The target is a DUF1493 family protein from Rosenbergiella nectarea.

Target sequence: MKKINISDDKALQDTFESEDLAALVNDLLSELNIDCENFNMLKYFPWKTKSFFYRHPDNTGKTPLSLRMFVESAKAGRWLYD

Starting minibinder sequence: NSPADKKAVIKFYKEVAGLARKFMQGPIKDDMQVDLKEAEKLIKEVESIIRRLEKVVKKSDDPDFKELYNRARGLHKFMMMIYNKAKANQ

Co-folded model of the target and the binder:
């Protein structure tokens, strides 16, 4: 049985467009029955992505989202990362 | 947009959501260990349902149908990201 190396996760915000990811986050919290009392969307969004004009985007005030965060929170039945 | 089409779209979305729950609870074990065979089975079931959902949504201008379709595709993409990371470590 092999482990996913989630400690090296790229931020989900770098993989998805922000509006699509925000909608996906809401669906994950709801459909995976994760109590979201501690979830603050402003902690994760808006997220600036690298582009031709933003070679070094600054997300200092935002926390990266990872696959592990959702898996562990789904197992716990509540959002674990406040 | 018929009542039957709306009922079908909602049913297909709920089936995808249910499979996403099974994916998070079954093939993903403690410490992020993934049963690739079990994960692949659930992903194939989701893909089958998304193809049926697409057929209904494609014939409609209803933004609610498109939104449910996009949500189902988002859940599928999330499952694929987990599967692909685990497969790369195989």
């Amino acid at each position: 049985m092999k482990k996913i190396n989630i400690s090296d996760d790229k931020a989900l915000q770098d993989t998805f467009e922000s509006e699509d990811l925000a909608a996906l986050v809401n669906d994950l919290l709801s459909e995976l029955n994760i109590d979201c009392e501690n979830f603050n969307m402003l902690k994760y969004f808006p997220w600036k992505t690298k582009s031709f004009f933003y070679r070094h985007p600054d997300n200092t005030g935002k926390t990266p989202l990872s696959l592990r965060m959702f898996v562990e929170s789904a197992k716990a039945g509540r959002w674990l990362y406040d | 947009n018929s009542p039957a089409d709306k009922k079908a779209v909602i049913k297909f979305y709920k089936e995808v959501a249910g499979l996403a729950r099974k994916f998070m609870q079954g093939p993903i074990k403690d410490d992020m260990q993934v049963d690739l065979k079990e994960a692949e089975k659930l992903i194939k079931e989701v893909e089958s349902i998304i193809r049926r959902l697409e057929k209904v949504v494609k014939k409609s201008d209803d933004p609610d149908f498109k939104e449910l379709y996009n949500r189902a595709r988002g859940l599928h993409k999330f499952m694929m990201m987990i599967y692909n990371k685990a497969k790369a470590n195989q």

All structures and binding outcomes here are computed predictions, and none comes from an assay.

## Variant 1: Arg71Leu

Arg71Leu, in the binder's third helix, is predicted to be very damaging. Arginine forms a salt bridge with target Asp27, whereas leucine only rests against Asp27 and Glu31. Binder Arg21 also loses its salt bridge to target Glu31. A hydrocarbon side chain offers these acids no opposite charge, which probably explains the drop.

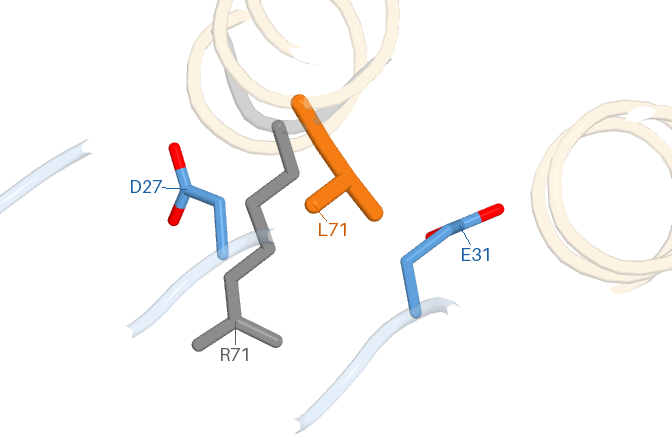
Arg71Leu near target Asp27 and Glu31, with the old binder overlaid on the new pose, the old side chain in gray, the new in orange and target residues in blue. Here and below, any dashes link polar atoms that lie close in one sampled model; the description keeps to bonds found in a majority of the models.

## Variant 2: Met32Leu

Met32Leu, in the loop after the binder's first helix, leaves predicted binding essentially unchanged. Leucine keeps methionine's contacts with target Ile6, Arg68 and Val71 but gives up the packing and backbone hydrogen bond with Ile4. A similar hydrophobic side chain seems adequate in this pose. The edit is not kept.

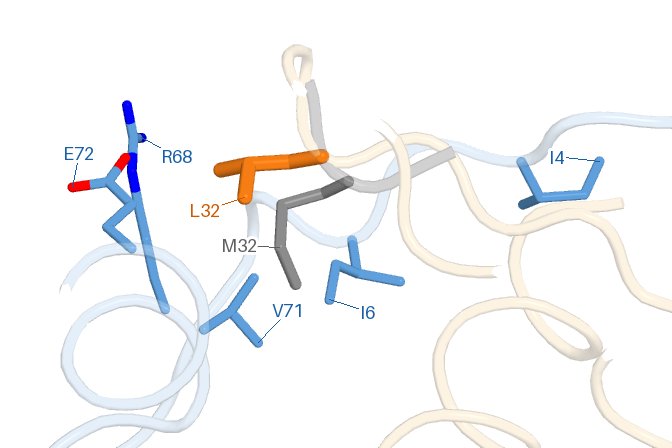
Met32Leu with target Ile4, Ile6, Arg68 and Val71.

## Variant 3: Lys29Glu

Lys29Glu, in the binder's first helix, is predicted to be tolerated. Lysine touches target Met1 and makes a backbone hydrogen bond to Lys75. Glutamate instead forms a salt bridge with target Lys3, while binder Asp30 loses its own with target Lys75. The exchanges may cancel out, and Lys29 stays.

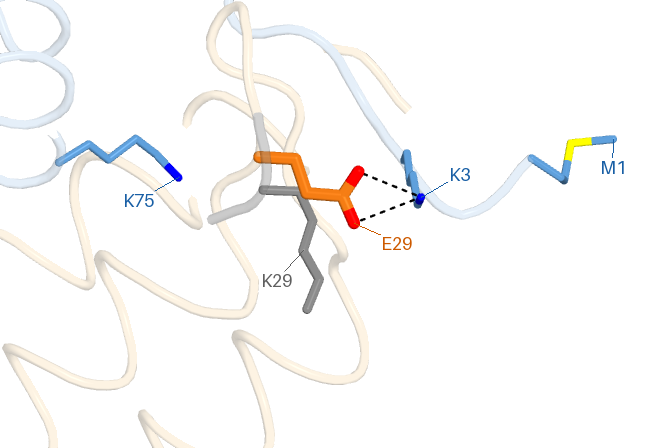
Lys29Glu with target Met1, Lys3 and Lys75.

## Variant 4: Gln33Leu

With Gln33Leu in the binder's loop, predicted binding is sharply reduced. Glutamine lies against target Lys3, but the leucine variant cannot be placed reliably on the target. A polar residue may suit this charged neighbor better, though there are no new contacts to judge by.

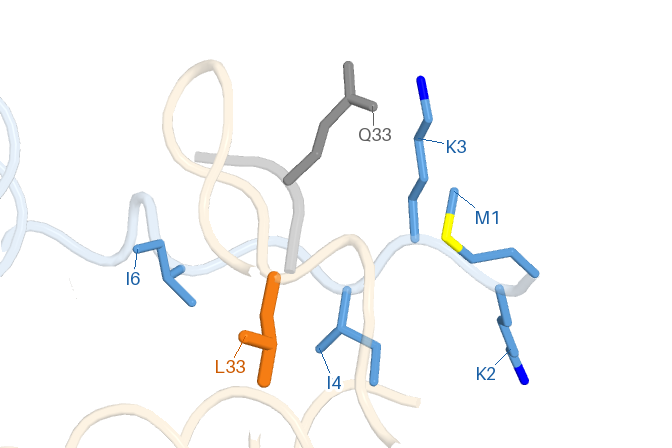
Gln33Leu beside target residues Met1 to Ile4 and Ile6.

## Variant 5: Lys85Arg

Lys85Arg, in the binder's third helix, comes out about level in the prediction. Both side chains lean on target Leu67, and both are long and positively charged, so they plausibly do the same job. The working design keeps lysine.

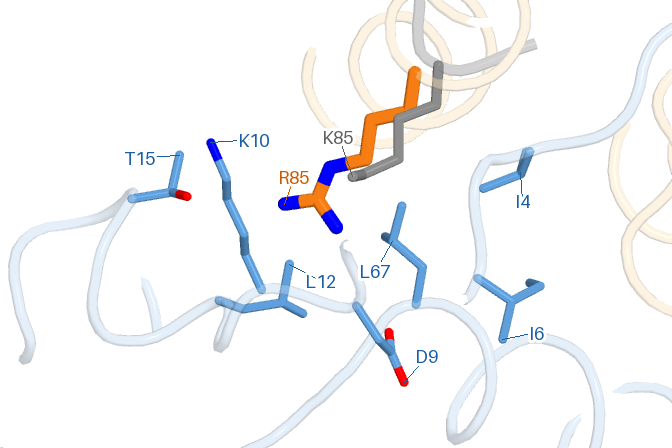
Lys85Arg with target Leu67 and nearby residues, including Ile6 and Asp9.

## Variant 6: Tyr13Asn

Tyr13Asn, in the first helix, gives a poorer predicted binder. Tyrosine lies against target Glu31, while asparagine makes no consistent contact and is probably too short to reach. Binder Arg21 also loses its packing against target Glu31 and Leu32.

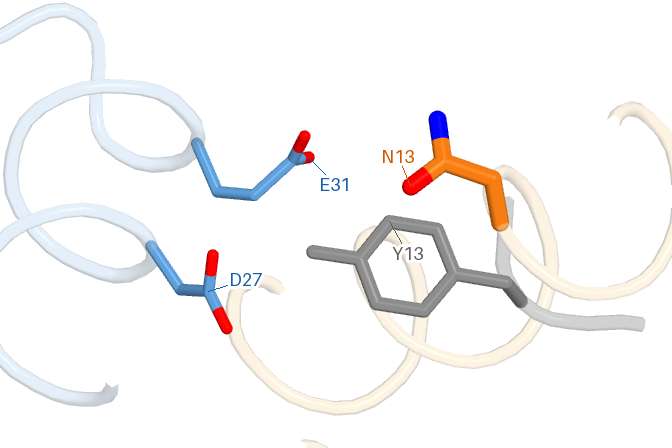
Tyr13Asn near target Asp27 and Glu31.

## Variant 7: Ala86Ile

Ala86Ile, in the binder's third helix, falls far behind in the prediction. Alanine only grazes target Ile4, and with isoleucine no dependable binding arrangement emerges. The branched side chain may need more room than is available, but the contacts cannot establish this.

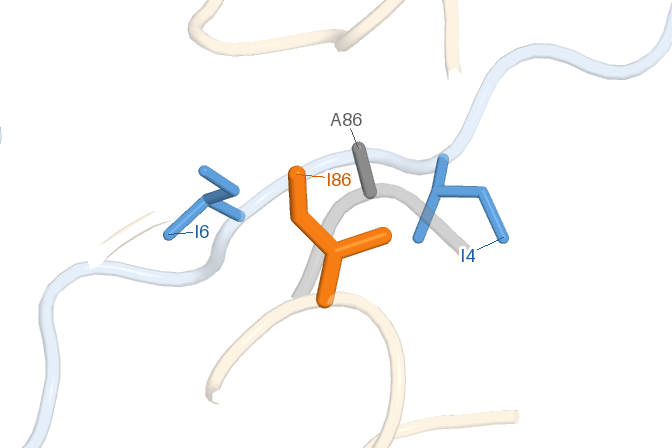
Ala86Ile near target Ile4 and Ile6.

## Variant 8: Met24Trp

Predicted binding is reduced by Met24Trp, in the binder's first helix. Methionine sits against target Leu32 and Val71, and tryptophan adds Leu67 and Phe70 to these. However, binder Arg21 loses packing against target Glu31 and Leu32, and binder Asp30 loses its salt bridge to target Lys75. The rigid ring suits the patch chemically, but its bulk may displace neighboring contacts.

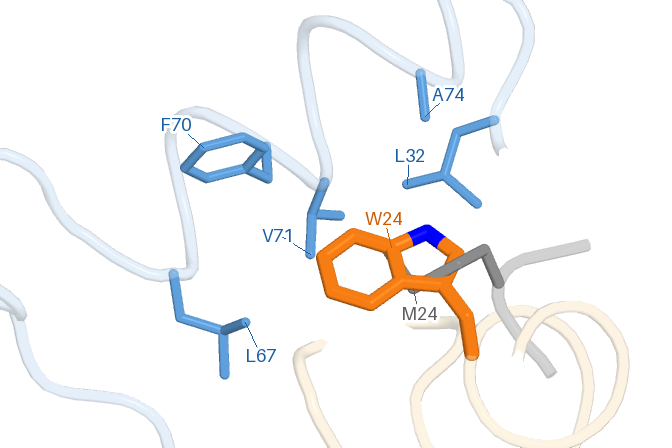
Met24Trp with target Leu32, Leu67, Phe70 and Val71.

## Variant 9: Tyr13His

Tyr13His, back in the first helix, is also a poorer predicted binder. Histidine merely brushes target Glu31, where tyrosine makes full contact. Binder Phe78 and Lys85 lose touch with target Phe70 and Leu67, respectively. Together with the asparagine result, this suggests that the position needs tyrosine's reach, and that a smaller ring is not enough.

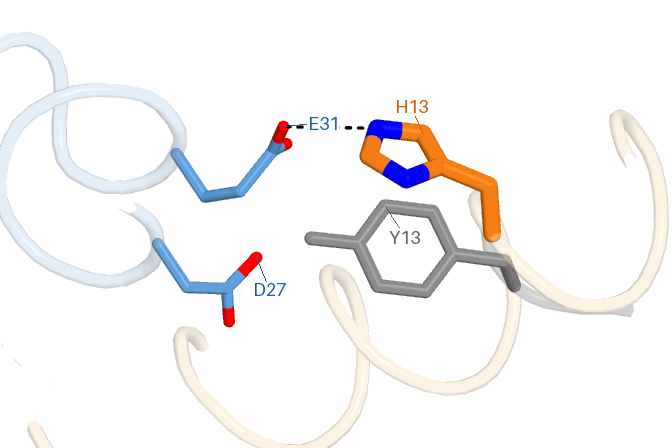
Tyr13His near target Asp27 and Glu31.

## Variant 10: Arg71Gln

Arg71Gln, in the binder's third helix, is predicted to be damaging. Glutamine gives up the salt bridge to target Asp27 and lies against Glu31, while binder Arg21 loses its hydrogen bond to that glutamate's backbone. The predicted penalty is milder than with leucine, perhaps because an amide is more comfortable among acids. Both results point to the value of a positive charge here.

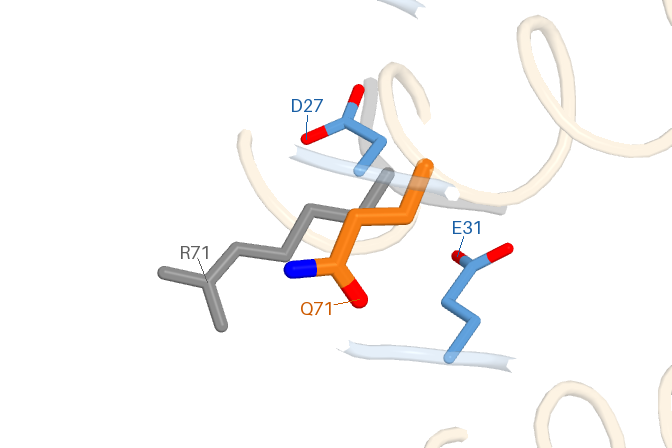
Arg71Gln near target Asp27 and Glu31, with the old binder overlaid on the new pose.

## Variant 11: Met32Tyr

Met32Tyr, in the binder's loop, greatly reduces predicted binding. Tyrosine keeps the backbone hydrogen bond to target Ile4 and adds a hydrogen bond to Glu72, but loses methionine's packing against Ile4 and Val71. Since leucine kept Val71 and was tolerated, the inference is that a polar bond cannot make up for leaving this hydrophobic spot.

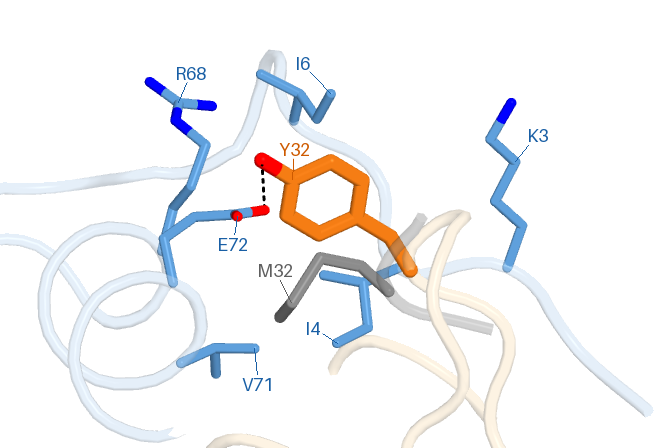
Met32Tyr with target Ile4, Ile6, Arg68, Val71 and Glu72.

## Variant 12: Gly74Ile

Gly74Ile, in the binder's third helix, is predicted to be advantageous. Glycine hardly reaches target Leu24, whereas isoleucine rests against Asp27 and Glu31. The binder's loop gains contacts with target Asn5 and Ile6, although binder Ala17 and Arg21 lose contacts with target Glu31. Filling an empty space probably helps, and replacing glycine may also steady the helix. This variant becomes the working design.

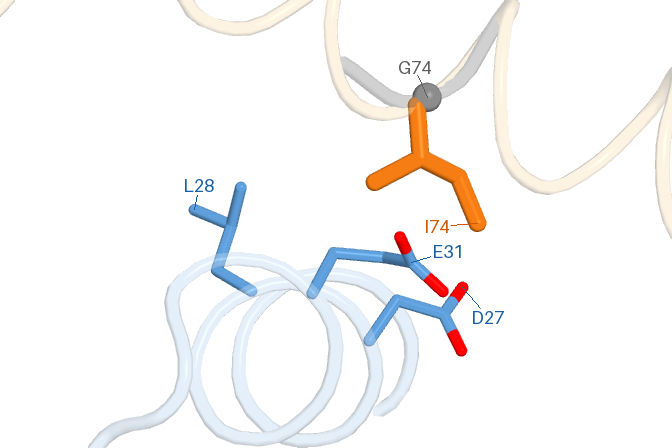
Gly74Ile with target Asp27, Leu28 and Glu31, with the old binder overlaid on the new pose.

## Variant 13: Met32Leu

Met32Leu, now made with Ile74 present, gives a much poorer predicted binder. The loop sits differently in this working design, with the backbone of Met32 bonded to target Ile6 instead of Ile4. Leucine retains that bond and contacts with target Ile6, Arg68 and Val71, but misses Ser7 and Leu67. Binder Phe78 also loses target Val71. Methionine's length and flexibility seem to matter more in this pose, so an edit tolerated earlier need not remain so.

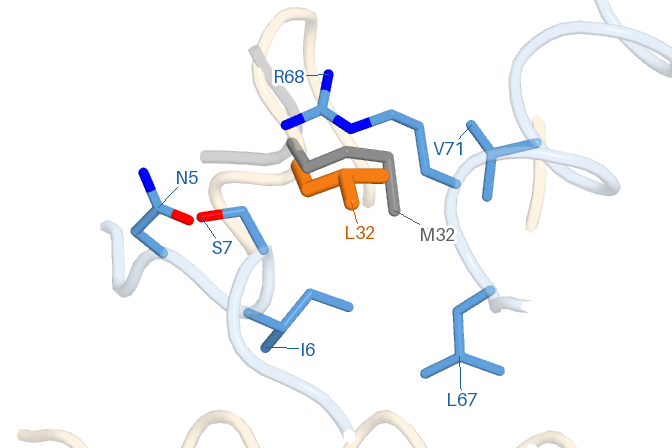
Met32Leu with target Ile6, Ser7, Leu67, Arg68 and Val71.

## Variant 14: Leu75Phe

Predicted binding is improved by Leu75Phe, in the binder's third helix. Leucine lies against target Glu31, while phenylalanine meets Leu24 and Asp27 as the binder shifts position. Binder Tyr13 moves its hydrogen bond from target Glu31 to Asp27, and binder Arg21 gains a salt bridge with Glu31. The benefit may come both from the ring finding a hydrophobic partner and from these rearranged polar bonds. Phe75 joins Ile74 in the working design.

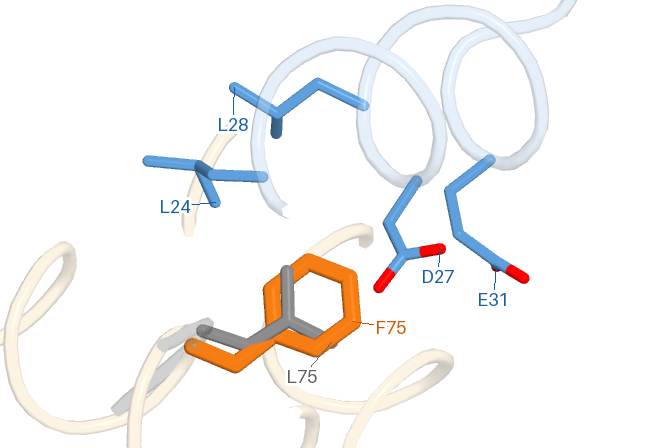
Leu75Phe with target Leu24, Asp27, Leu28 and Glu31, with the old binder overlaid on the new pose.

## Variant 15: Tyr13Gly

Tyr13Gly, in the binder's first helix, comes out far behind in the prediction. Tyrosine's hydrogen bond to target Asp27 disappears, and glycine makes no lasting contact. Binder Pro27 and Ile28 also lose hydrophobic contacts. This fits the need for reach suggested by asparagine and histidine, and glycine may additionally loosen the helix.

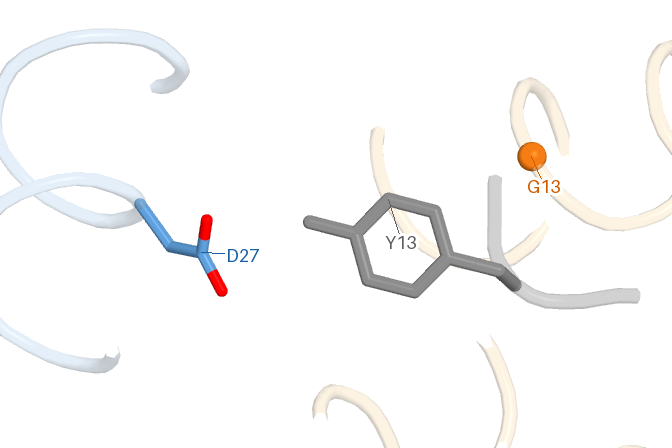
Tyr13Gly near target Asp27.

## Variant 16: Asp35Glu

Asp35Glu, in the binder's loop, is predicted to be strongly damaging. Aspartate skims target Met1 and Lys2, and the longer glutamate settles against Met1. Further away, binder Pro27 loses target Ile6, and binder Ile28 loses target Leu32 and Ala74. The loop may be sensitive to side-chain length, but the local contacts do not explain so large an effect.

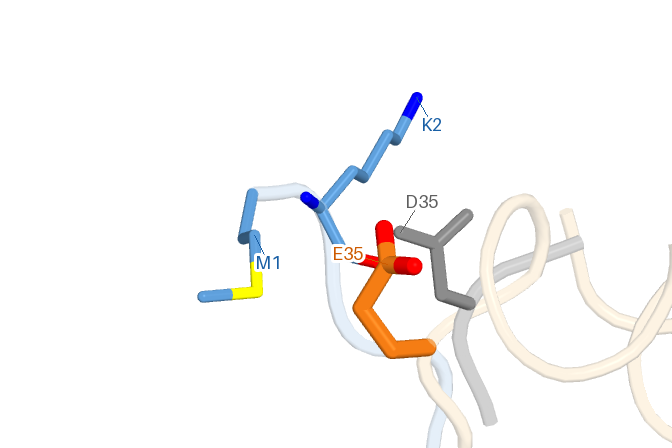
Asp35Glu near target Met1 and Lys2.

## Variant 17: Ala17Ser

Ala17Ser, in the first helix, makes a far poorer predicted binder. Alanine sits against target Glu31, and serine forms a hydrogen bond to it. Meanwhile binder Tyr13 loses its bond to target Asp27, and binder Pro27 and Ile28 lose target Ile6 and Leu32, respectively. The new bond may favor a position that suits the rest of the interface less well.

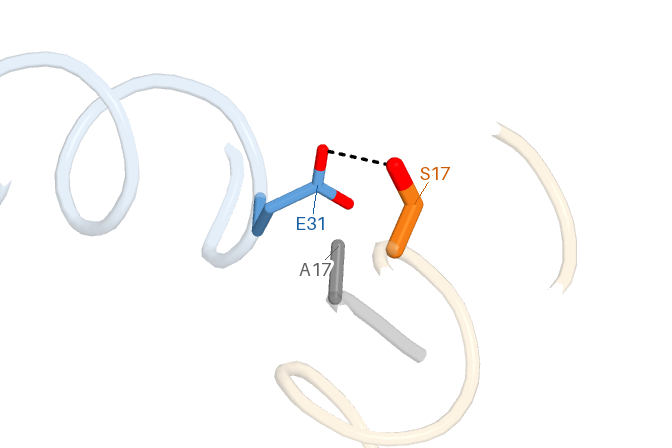
Ala17Ser with target Glu31.

## The final design

The best design overall carries Gly74Ile and Leu75Phe. It is a much better predicted binder than the starting design, and its interface is modelled with confidence.

Final sequence: NSPADKKAVIKFYKEVAGLARKFMQGPIKDDMQVDLKEAEKLIKEVESIIRRLEKVVKKSDDPDFKELYNRARIFHKFMMMIYNKAKANQ

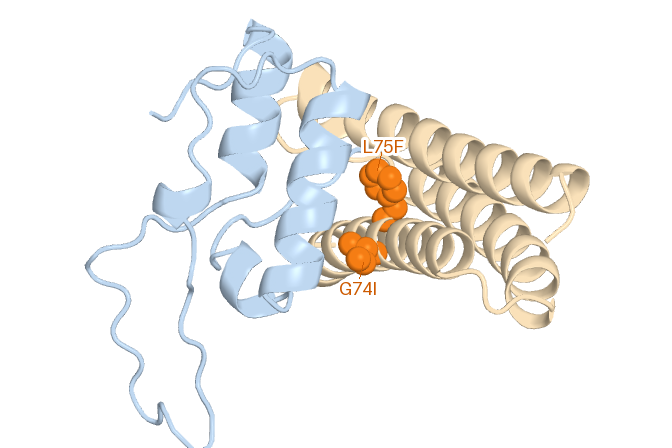
The final complex, with the target in pale blue, the binder in pale orange and the side chains changed by Gly74Ile and Leu75Phe as orange spheres.

## What the target wants

The predictions favor hydrophobic side chains over the target's nonpolar surface. In the final pose, binder Ile74 covers target Phe16, Asp20 and Leu24, and binder Phe75 meets Leu24 and Asp27. Binder Phe78 spans target Phe16, Leu24, Leu28 and Leu67, with binder Met24, Ile28, Met81 and Ile82 extending the patch, although positions 28, 78, 81 and 82 were not varied.

The target's acidic Asp27 and Glu31 are best met by long side chains that carry positive charge or donate hydrogen bonds. Binder Arg71 and Tyr13 engage Asp27, and binder Arg21 pairs with Glu31, beside a small, nonpolar Ala17.

In the binder's loop, Met32 and Val34 form backbone hydrogen bonds with target Ile6 and Ile4. The predictions favor flexible methionine at position 32, reaching target Leu67 and Val71, along with Gln33 and Asp35.

They disfavor removing the charge at binder position 71, shortening 13, adding bulk at 24 or 86, and placing leucine or tyrosine at 32, leucine at 33 or glutamate at 35. An extra hydrogen bond, as with Tyr32 or Ser17, is not expected to pay when it comes at the cost of existing packing.